The surface covered by the binder comprised a helix, the long loop following it and parts of nearby strands on the target, a VOC family protein from Micropruina sp. Every structure and binding outcome described here was computed rather than measured.

Target sequence: MQLHHVQVIMPTGGDDGARAFWRDAVGLTEVTPPPELAGRPVRWFRAFDSSGAITLEVHVLADEQFVPARMAHPAILVDSVATLETLGERIASAGFELSWAQRTSFAGYQRFHCWDAFGNRVEVMTPTQ

Starting sequence of the 63-residue minibinder: QEVHEFRAPSYKEAQAAVKRFLERRYGSPKERERNDGFFMRRDGDEYVATLPRSPEAARRLLR

Predicted structure:
Amino acid sequence: MQLHHVQVIMPTGGDDGARAFWRDAVGLTEVTPPPELAGRPVRWFRAFDSSGAITLEVHVLADEQFVPARMAHPAILVDSVATLETLGERIASAGFELSWAQRTSFAGYQRFHCWDAFGNRVEVMTPTQ
Amino acid sequence: QEVHEFRAPSYKEAQAAVKRFLERRYGSPKERERNDGFFMRRDGDEYVATLPRSPEAARRLLR
């Protein structure tokens, strides 16, 4: 069994904030949802490997009653500590809050936590060794 | 009071200030790595890195 995608929630009208975080800071590609889902208040973002296969898909859905979860979050793997540090710098430099407080508390990994434009928690991590 | 604060015009400069502080405070690379759990935020044109002043403060500030 595999994870196909994760859905994250934003307030109505949050599209530019979602793009600033997922497209511009994290570096995902924005894609058009399938035609049968056209007109829904959702933005789709993907990561690809070097062969063009989808490795991550994020849906950001607008909801008028949005409140960020305090603890619930996706965790995203990256391929090296160097990539993790570069990405953390890019996310924080874009103005998003970022914490290295849990950098080494998960044995076998390094990681940071960050928060998008709306207070959604996101974890980014890499295996070490 | 609960944190050491490091202000700089960029992420790299704020991070470098954290690293210099850790180098002065801890003699071993392992201790420096263990204590390099800084929080980063933006405040206007500045980047603000913070480190807990104590293990007790670290536990209270954990998110």
């Amino acid at each position: 069994m595999q994870l196909h995608h994760v859905q994250v929630i934003m307030p109505t009208g949050g599209d530019d904030g979602a793009r600033a975080f997922w497209r511009d800071a994290v570096g995902l590609t924005e894609v058009t949802p399938p035609p049968e889902l056209a007109g829904r208040p959702v933005r789709w973002f993907r990561a690809f490997d070097s062969s063009g296969a989808i490795t991550l898909e994020v849906h950001v859905l607008a909801d008028e009653q949005f409140v960020p979860a305090r603890m619930a979050h996706p965790a995203i793997l990256v391929d090296s500590v160097a990539t993790l540090e570069t990405l953390g710098e890019r996310i924080a430099s874009a103005g998003f809050e970022l914490s290295w407080a849990q950098r080494t508390s998960f044995a076998g990994y390094q990681r940071f936590h960050c928060w998008d434009a709306f207070g959604n928690r996101v974890e980014v991590m890499t295996p070490t060794q | 009071q609960e944190v050491h604060e490091f202000r700089a015009p960029s992420y790299k400069e704020a991070q470098a200030a954290v690293k210099r502080f850790l180098e002065r405070r801890y003699g071993s690379p392992k201790e420096r790595e263990r204590n390099d759990g800084f929080f980063m935020r933006r405040d206007g044109d500045e980047y603000v890195a913070t480190l807990p002043r104590s293990p007790e403060a670290a536990r209270r500030l954990l998110r």

All swaps were in the binder. Each mutant was built on and compared with the reference, the best design up to that point.

F21H replaced a first-helix phenylalanine that had no lasting contact with the target. It was a predicted winner for binding and became the reference. H21 also stayed clear of the target, so the contacts did not explain the gain.

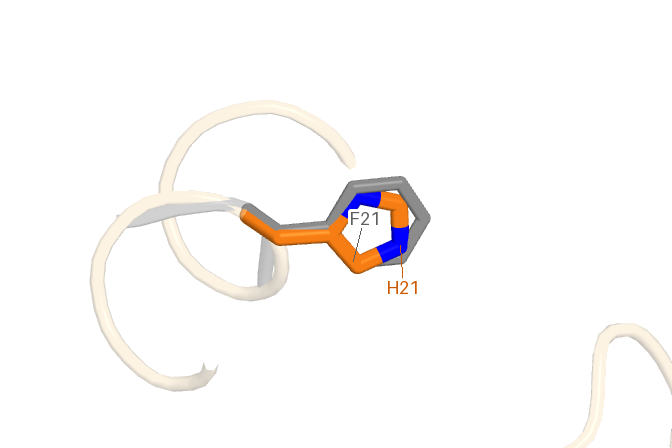
F21H, with no target residue near enough to draw; close-ups show old side chains in gray, new ones in orange and target residues in blue. Throughout, dashed lines are the polar contacts of just the one model drawn; the text follows the consensus of the predictions, so the two can differ.

Y11F removed the hydroxyl from a first-helix tyrosine that lay against target E89 and A92 and hydrogen-bonded to target W100. The predicted verdict was a large loss. The binder could no longer be placed reliably. Since the ring was retained, the hydroxyl's bond to W100 was probably an important anchor.

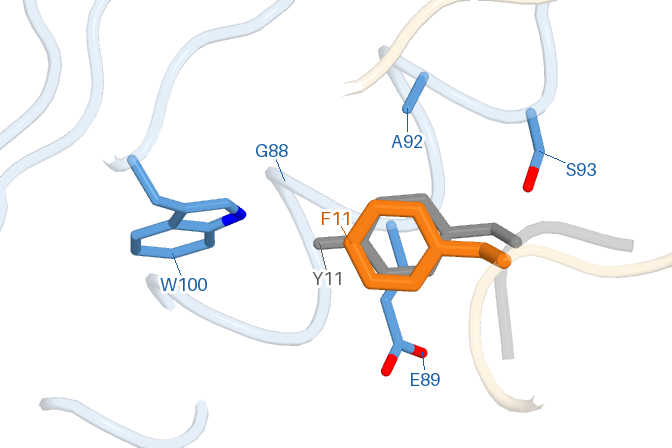
Y11F beside target G88, E89, A92, S93 and W100.

D36S was paired with M40L. Loop residue D36 had formed a salt bridge and a backbone hydrogen bond with target R103, while M40, in the second strand, rested on target A92 and paired backbones with target L98. The two swaps yielded a much looser predicted binder, with no dependable docking position. Serine cannot supply the charge and branched leucine may fit differently from methionine, but their effects were not separated.

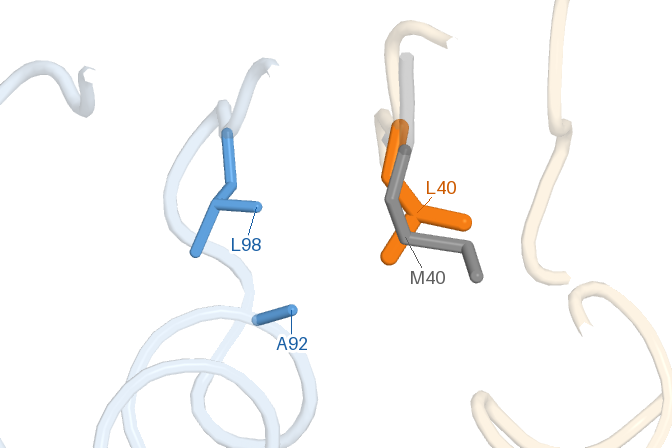
M40L beside target A92 and L98.

R59L changed a third-helix arginine that did not consistently reach the target. Judged against the reference, it conferred essentially no change in predicted binding and was not kept. L59 made no stable contact either, suggesting that the charge mattered little in this design.

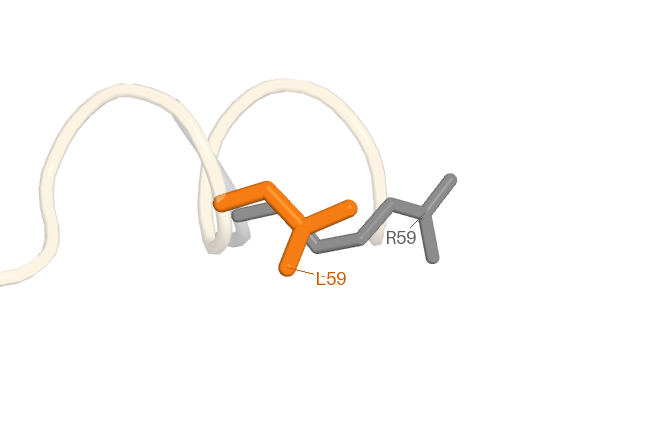
R59L, with no target residue close enough to show.

A57L enlarged a third-helix alanine that sat off the interface. This mutant was a predicted loser and was set aside. L57 did not engage the target, although binder E33, A58 and L62 picked up contacts with target T104, A101 and W115, respectively. These additions did not account for the decline.

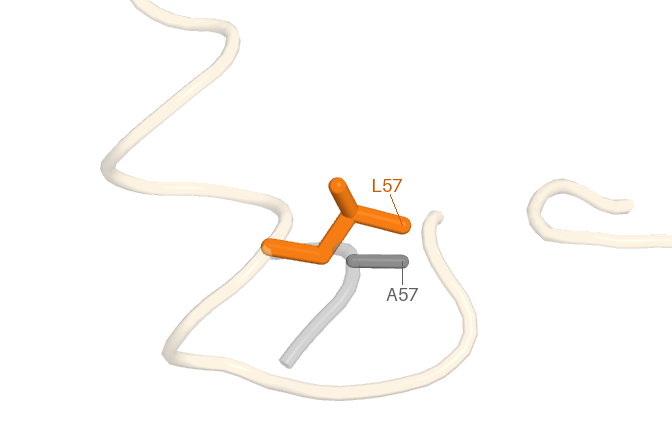
A57L, with no target residue in range.

K30E and R32Q, in the second helix, were combined with R59L; none of the original residues held a contact with the target. The computed verdict was a loss. The replacements formed no contacts to explain it. As R59L alone had been neutral, the second-helix swaps or the cumulative removal of positive charge may have been responsible.

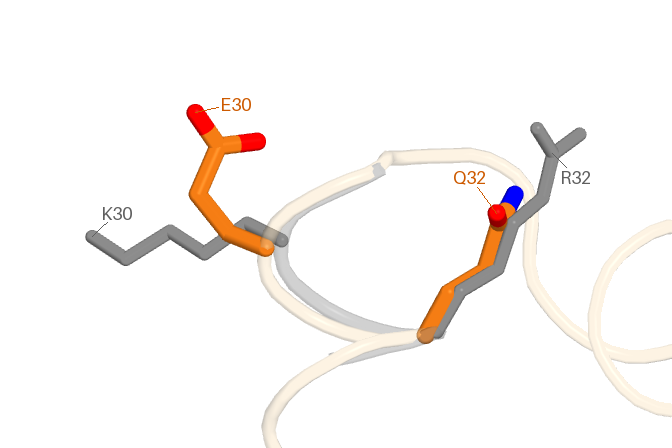
K30E and R32Q, with no target residue nearby.

F38I and L62Y altered two loop residues. F38 had leaned on target W100 and shared a backbone hydrogen bond with it, and L62 had touched target Q102. Applied together, they yielded a far weaker binder in the prediction. No trustworthy arrangement of the complex emerged, and this mutant alone could not show which swap was at fault.

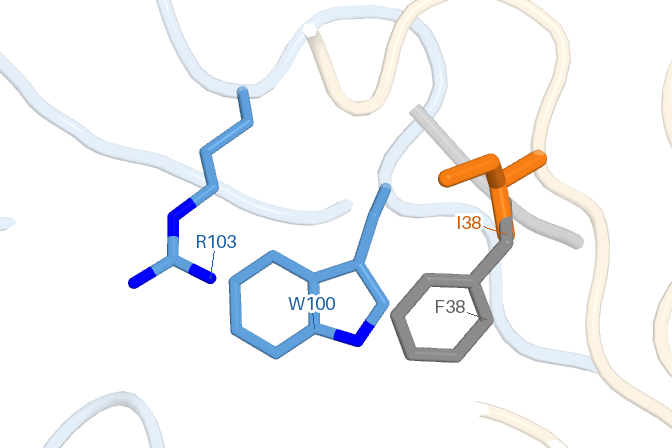
F38I from the double mutant, beside target W100 and R103.

F38I was then made singly, again replacing the ring that met target W100. Relative to the reference, it conferred greatly diminished predicted binding. The binder's placement was again uncertain, so L62Y was not needed for the collapse. A flat aromatic ring probably suited the tryptophan in a way that isoleucine could not.

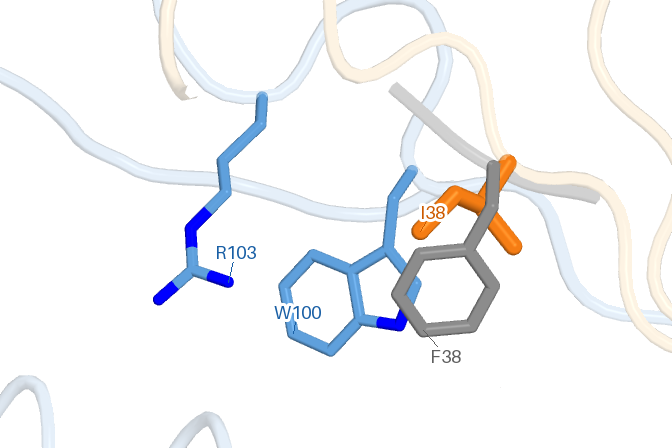
F38I alone, beside target W100 and R103.

E5V, Y47F and A57L were introduced together. Only Y47, in the third strand, had contacted the target, resting on S93 and hydrogen-bonding to its backbone; first-strand E5 and third-helix A57 had not. The trio was a predicted winner and became the reference. F47 still rested on S93 without the hydrogen bond, while V5 and L57 remained off the interface. Binder Y11, E33 and A58 gained contacts with target G88, T104 and A101, respectively. Valine favors strands and may have steadied the fold, but no single swap could be credited, and A57L alone had been unfavorable.

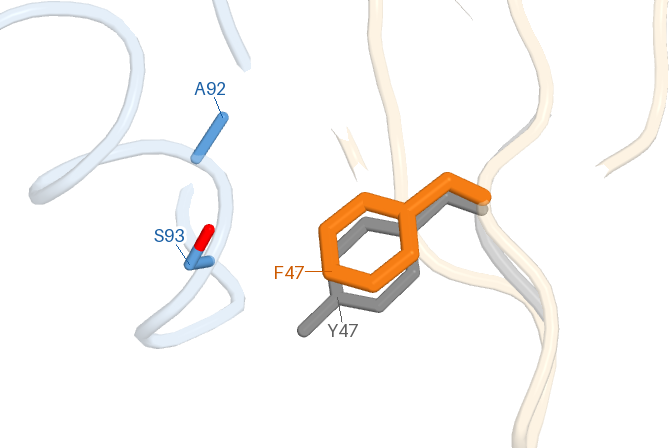
Y47F beside target A92 and S93.

Y26F, in a loop, and N35H, in the second helix, replaced residues with no persistent target contact. The predicted verdict was a gain, and both were carried into the new reference. Neither F26 nor H35 engaged the target, so the benefit was presumably indirect and could not be assigned to either.

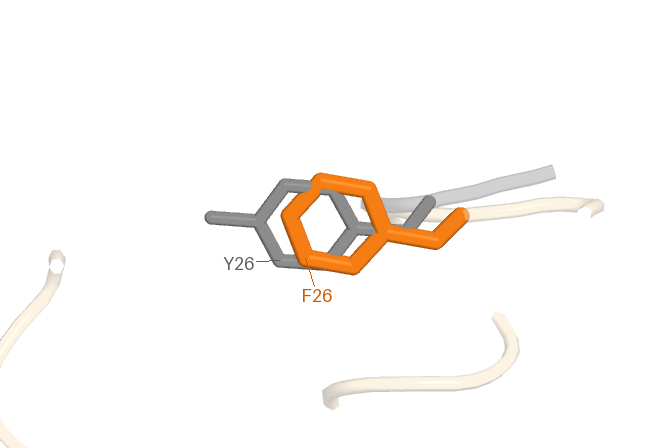
Y26F, with no target residue within drawing distance.

R41H was combined with R63D. Second-strand R41 had only grazed target E97, whereas terminal R63 formed a salt bridge with E97, lay on target W115 and hydrogen-bonded through its backbone to target R121. The pair yielded a binder predicted to be about equivalent to the reference and was not adopted. H41 still brushed E97. D63 gave up the arginine's contacts for a backbone hydrogen bond to target R70, and binder L62 reached target H113. The tail seemed able to settle in more than one way.

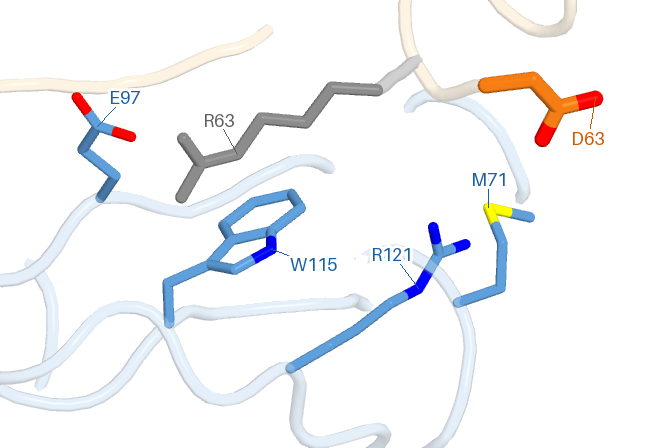
R63D beside target M71, E97, W115 and R121.

A58E and R59L changed neighbors in the third helix, which in this reference touched target A101 and Q102, respectively. By comparison with the reference, they conferred sharply diminished predicted binding. E58 still met A101, but L59 only skimmed Q102. Binder F39 gained contacts with target E97 and L98, while binder Y11 left target G88, and hydrogen bonds from binder Q15 to target E85 and binder E33 to target Q110 disappeared. A larger, charged residue against A101 may have shifted the binder. R59L could not be cleared, however, because its neutral result predated the Q102 contact.

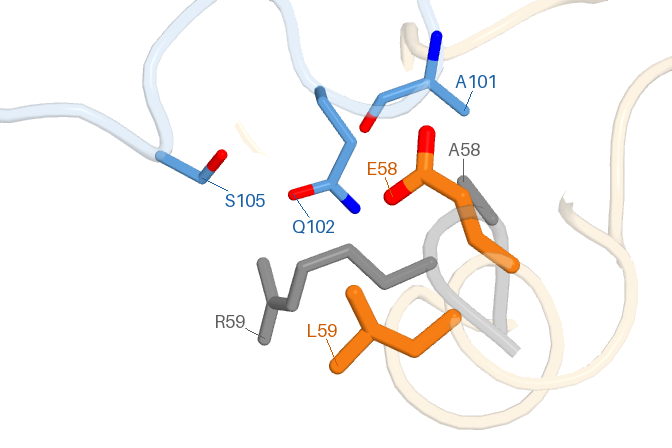
A58E and R59L beside target A101, Q102 and S105.

D36I and G37Q altered the loop in which D36 held target R103 by a salt bridge, a backbone hydrogen bond and close packing, and G37 lightly touched target W100 and A101. The mutant was a predicted loser by a wide margin. I36 lost hold of the target, although Q37 met A101 and hydrogen-bonded to target T104. Binder Q15 lost its bond to target E85, and binder E33 parted from target T104 and Q110. As with D36S, removing the partner charge for R103 was a plausible cause, though losing glycine's flexibility could also have contributed.

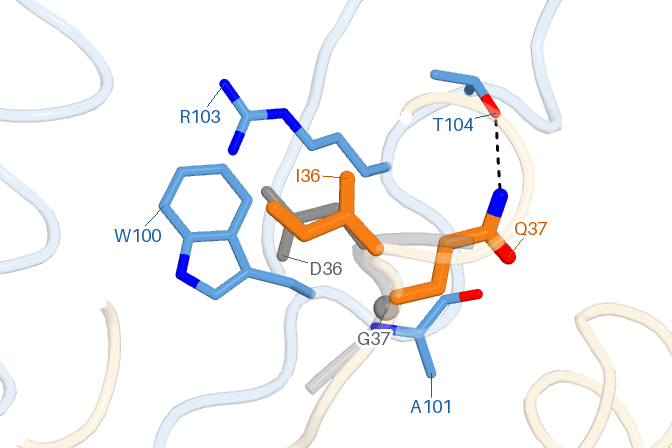
D36I and G37Q beside target W100, A101, R103 and T104.

F38M and A58I replaced the ring against target W100 and the small side chain against target A101. The computed verdict was a heavy loss. M38 kept the backbone bond to W100 but not the side-chain contact, and I58 still met A101. Binder F39 gained target E97 and L98, but binder Q15, E33 and D36 lost hydrogen bonds to target E85, Q110 and R103, respectively. Either the missing ring or added bulk at position 58 may have displaced the binder.

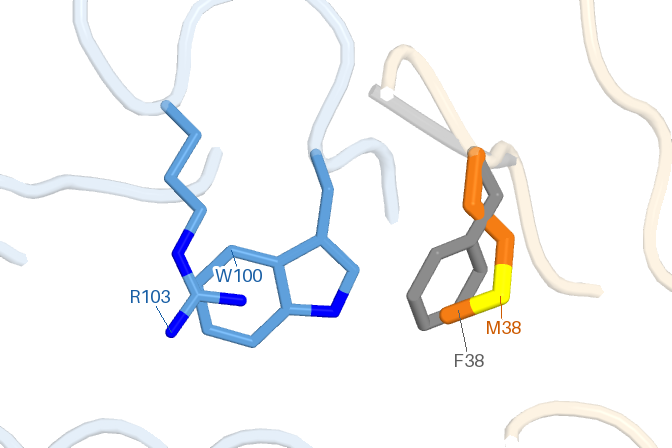
F38M beside target W100 and R103.

F38L put leucine in place of the phenylalanine that lay against, and paired backbones with, target W100. On its own it yielded a much looser predicted binder. L38 retained both interactions, and binder L62 gained target H113. However, binder D36 lost its backbone bond and packing with target R103, and binder E33 lost its bond to target Q110. The ring therefore seemed to position the surrounding residues as well as cover W100.

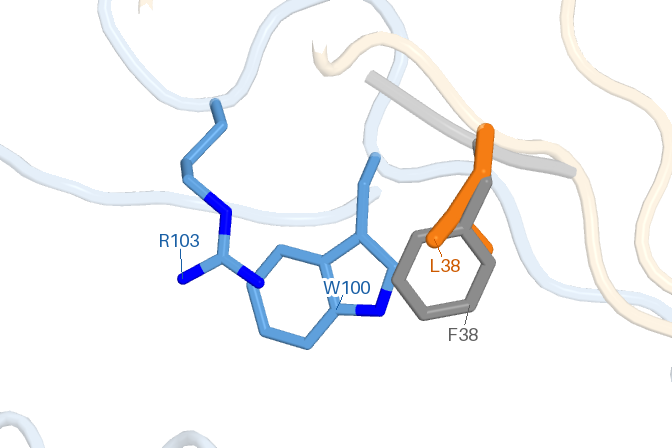
F38L beside target W100 and R103.

F38V and M40A shortened the side chains touching target W100 and A92, at positions whose backbones bonded to target W100 and L98. Judged against the reference, they conferred severely diminished predicted binding. No credible bound position was found. The result agreed with the other swaps of F38 and left the contribution of M40A unresolved.

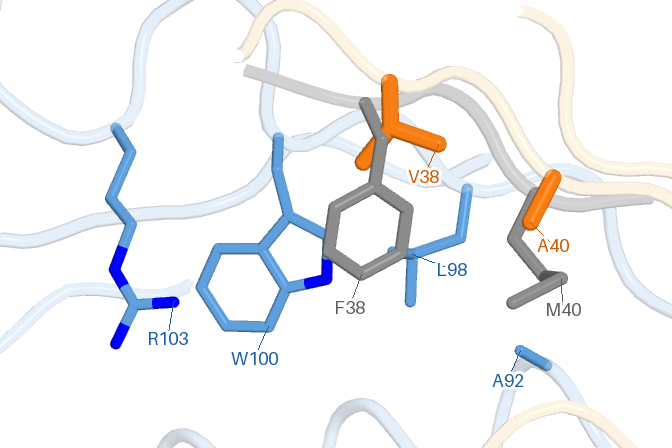
F38V and M40A beside target A92, L98, W100 and R103.

The best design overall was the reference established by Y26F and N35H, which also carried E5V, F21H, Y47F and A57L. It had a confidently modelled interface and was predicted to bind far better than the starting design.

Final sequence: QEVHVFRAPSYKEAQAAVKRHLERRFGSPKERERHDGFFMRRDGDEFVATLPRSPELARRLLR

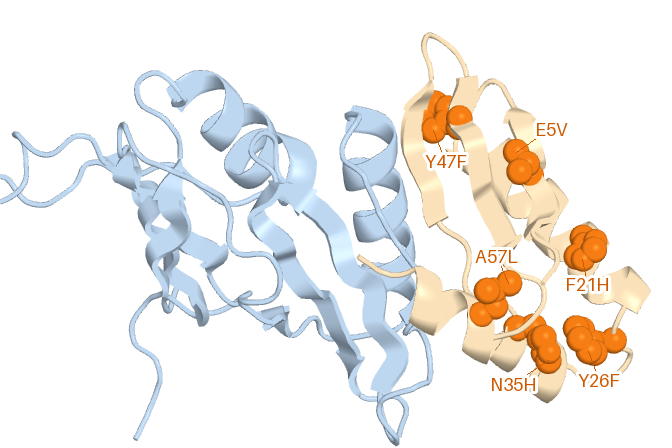
The final complex, with the target in pale blue, the binder in pale orange and side chains that differ from the start as orange spheres.

The predictions favored a binder that paired its backbone with target L98 and W100 and held W100 with both a tyrosine hydroxyl at binder position 11 and a phenylalanine ring at position 38. Single swaps supported these two side chains most firmly. Evidence from combined swaps also favored aspartate at binder position 36 facing target R103, methionine at 40 over target A92 and a small alanine at 58 against target A101. Hydrogen bonds from binder Q15 to target E85 and binder E33 to target Q110 accompanied the best design but were not tested directly.

Phenylalanine sufficed at binder position 47 against target S93, and the terminal salt bridge to target E97 appeared replaceable. The changes to avoid, according to the predictions, were removing the Y11 hydroxyl, putting an aliphatic residue at 38 and, less certainly, neutralizing D36 or enlarging A58. Every favored mutant preserved these residues and included swaps away from the interface, whose effects the contacts left largely unexplained.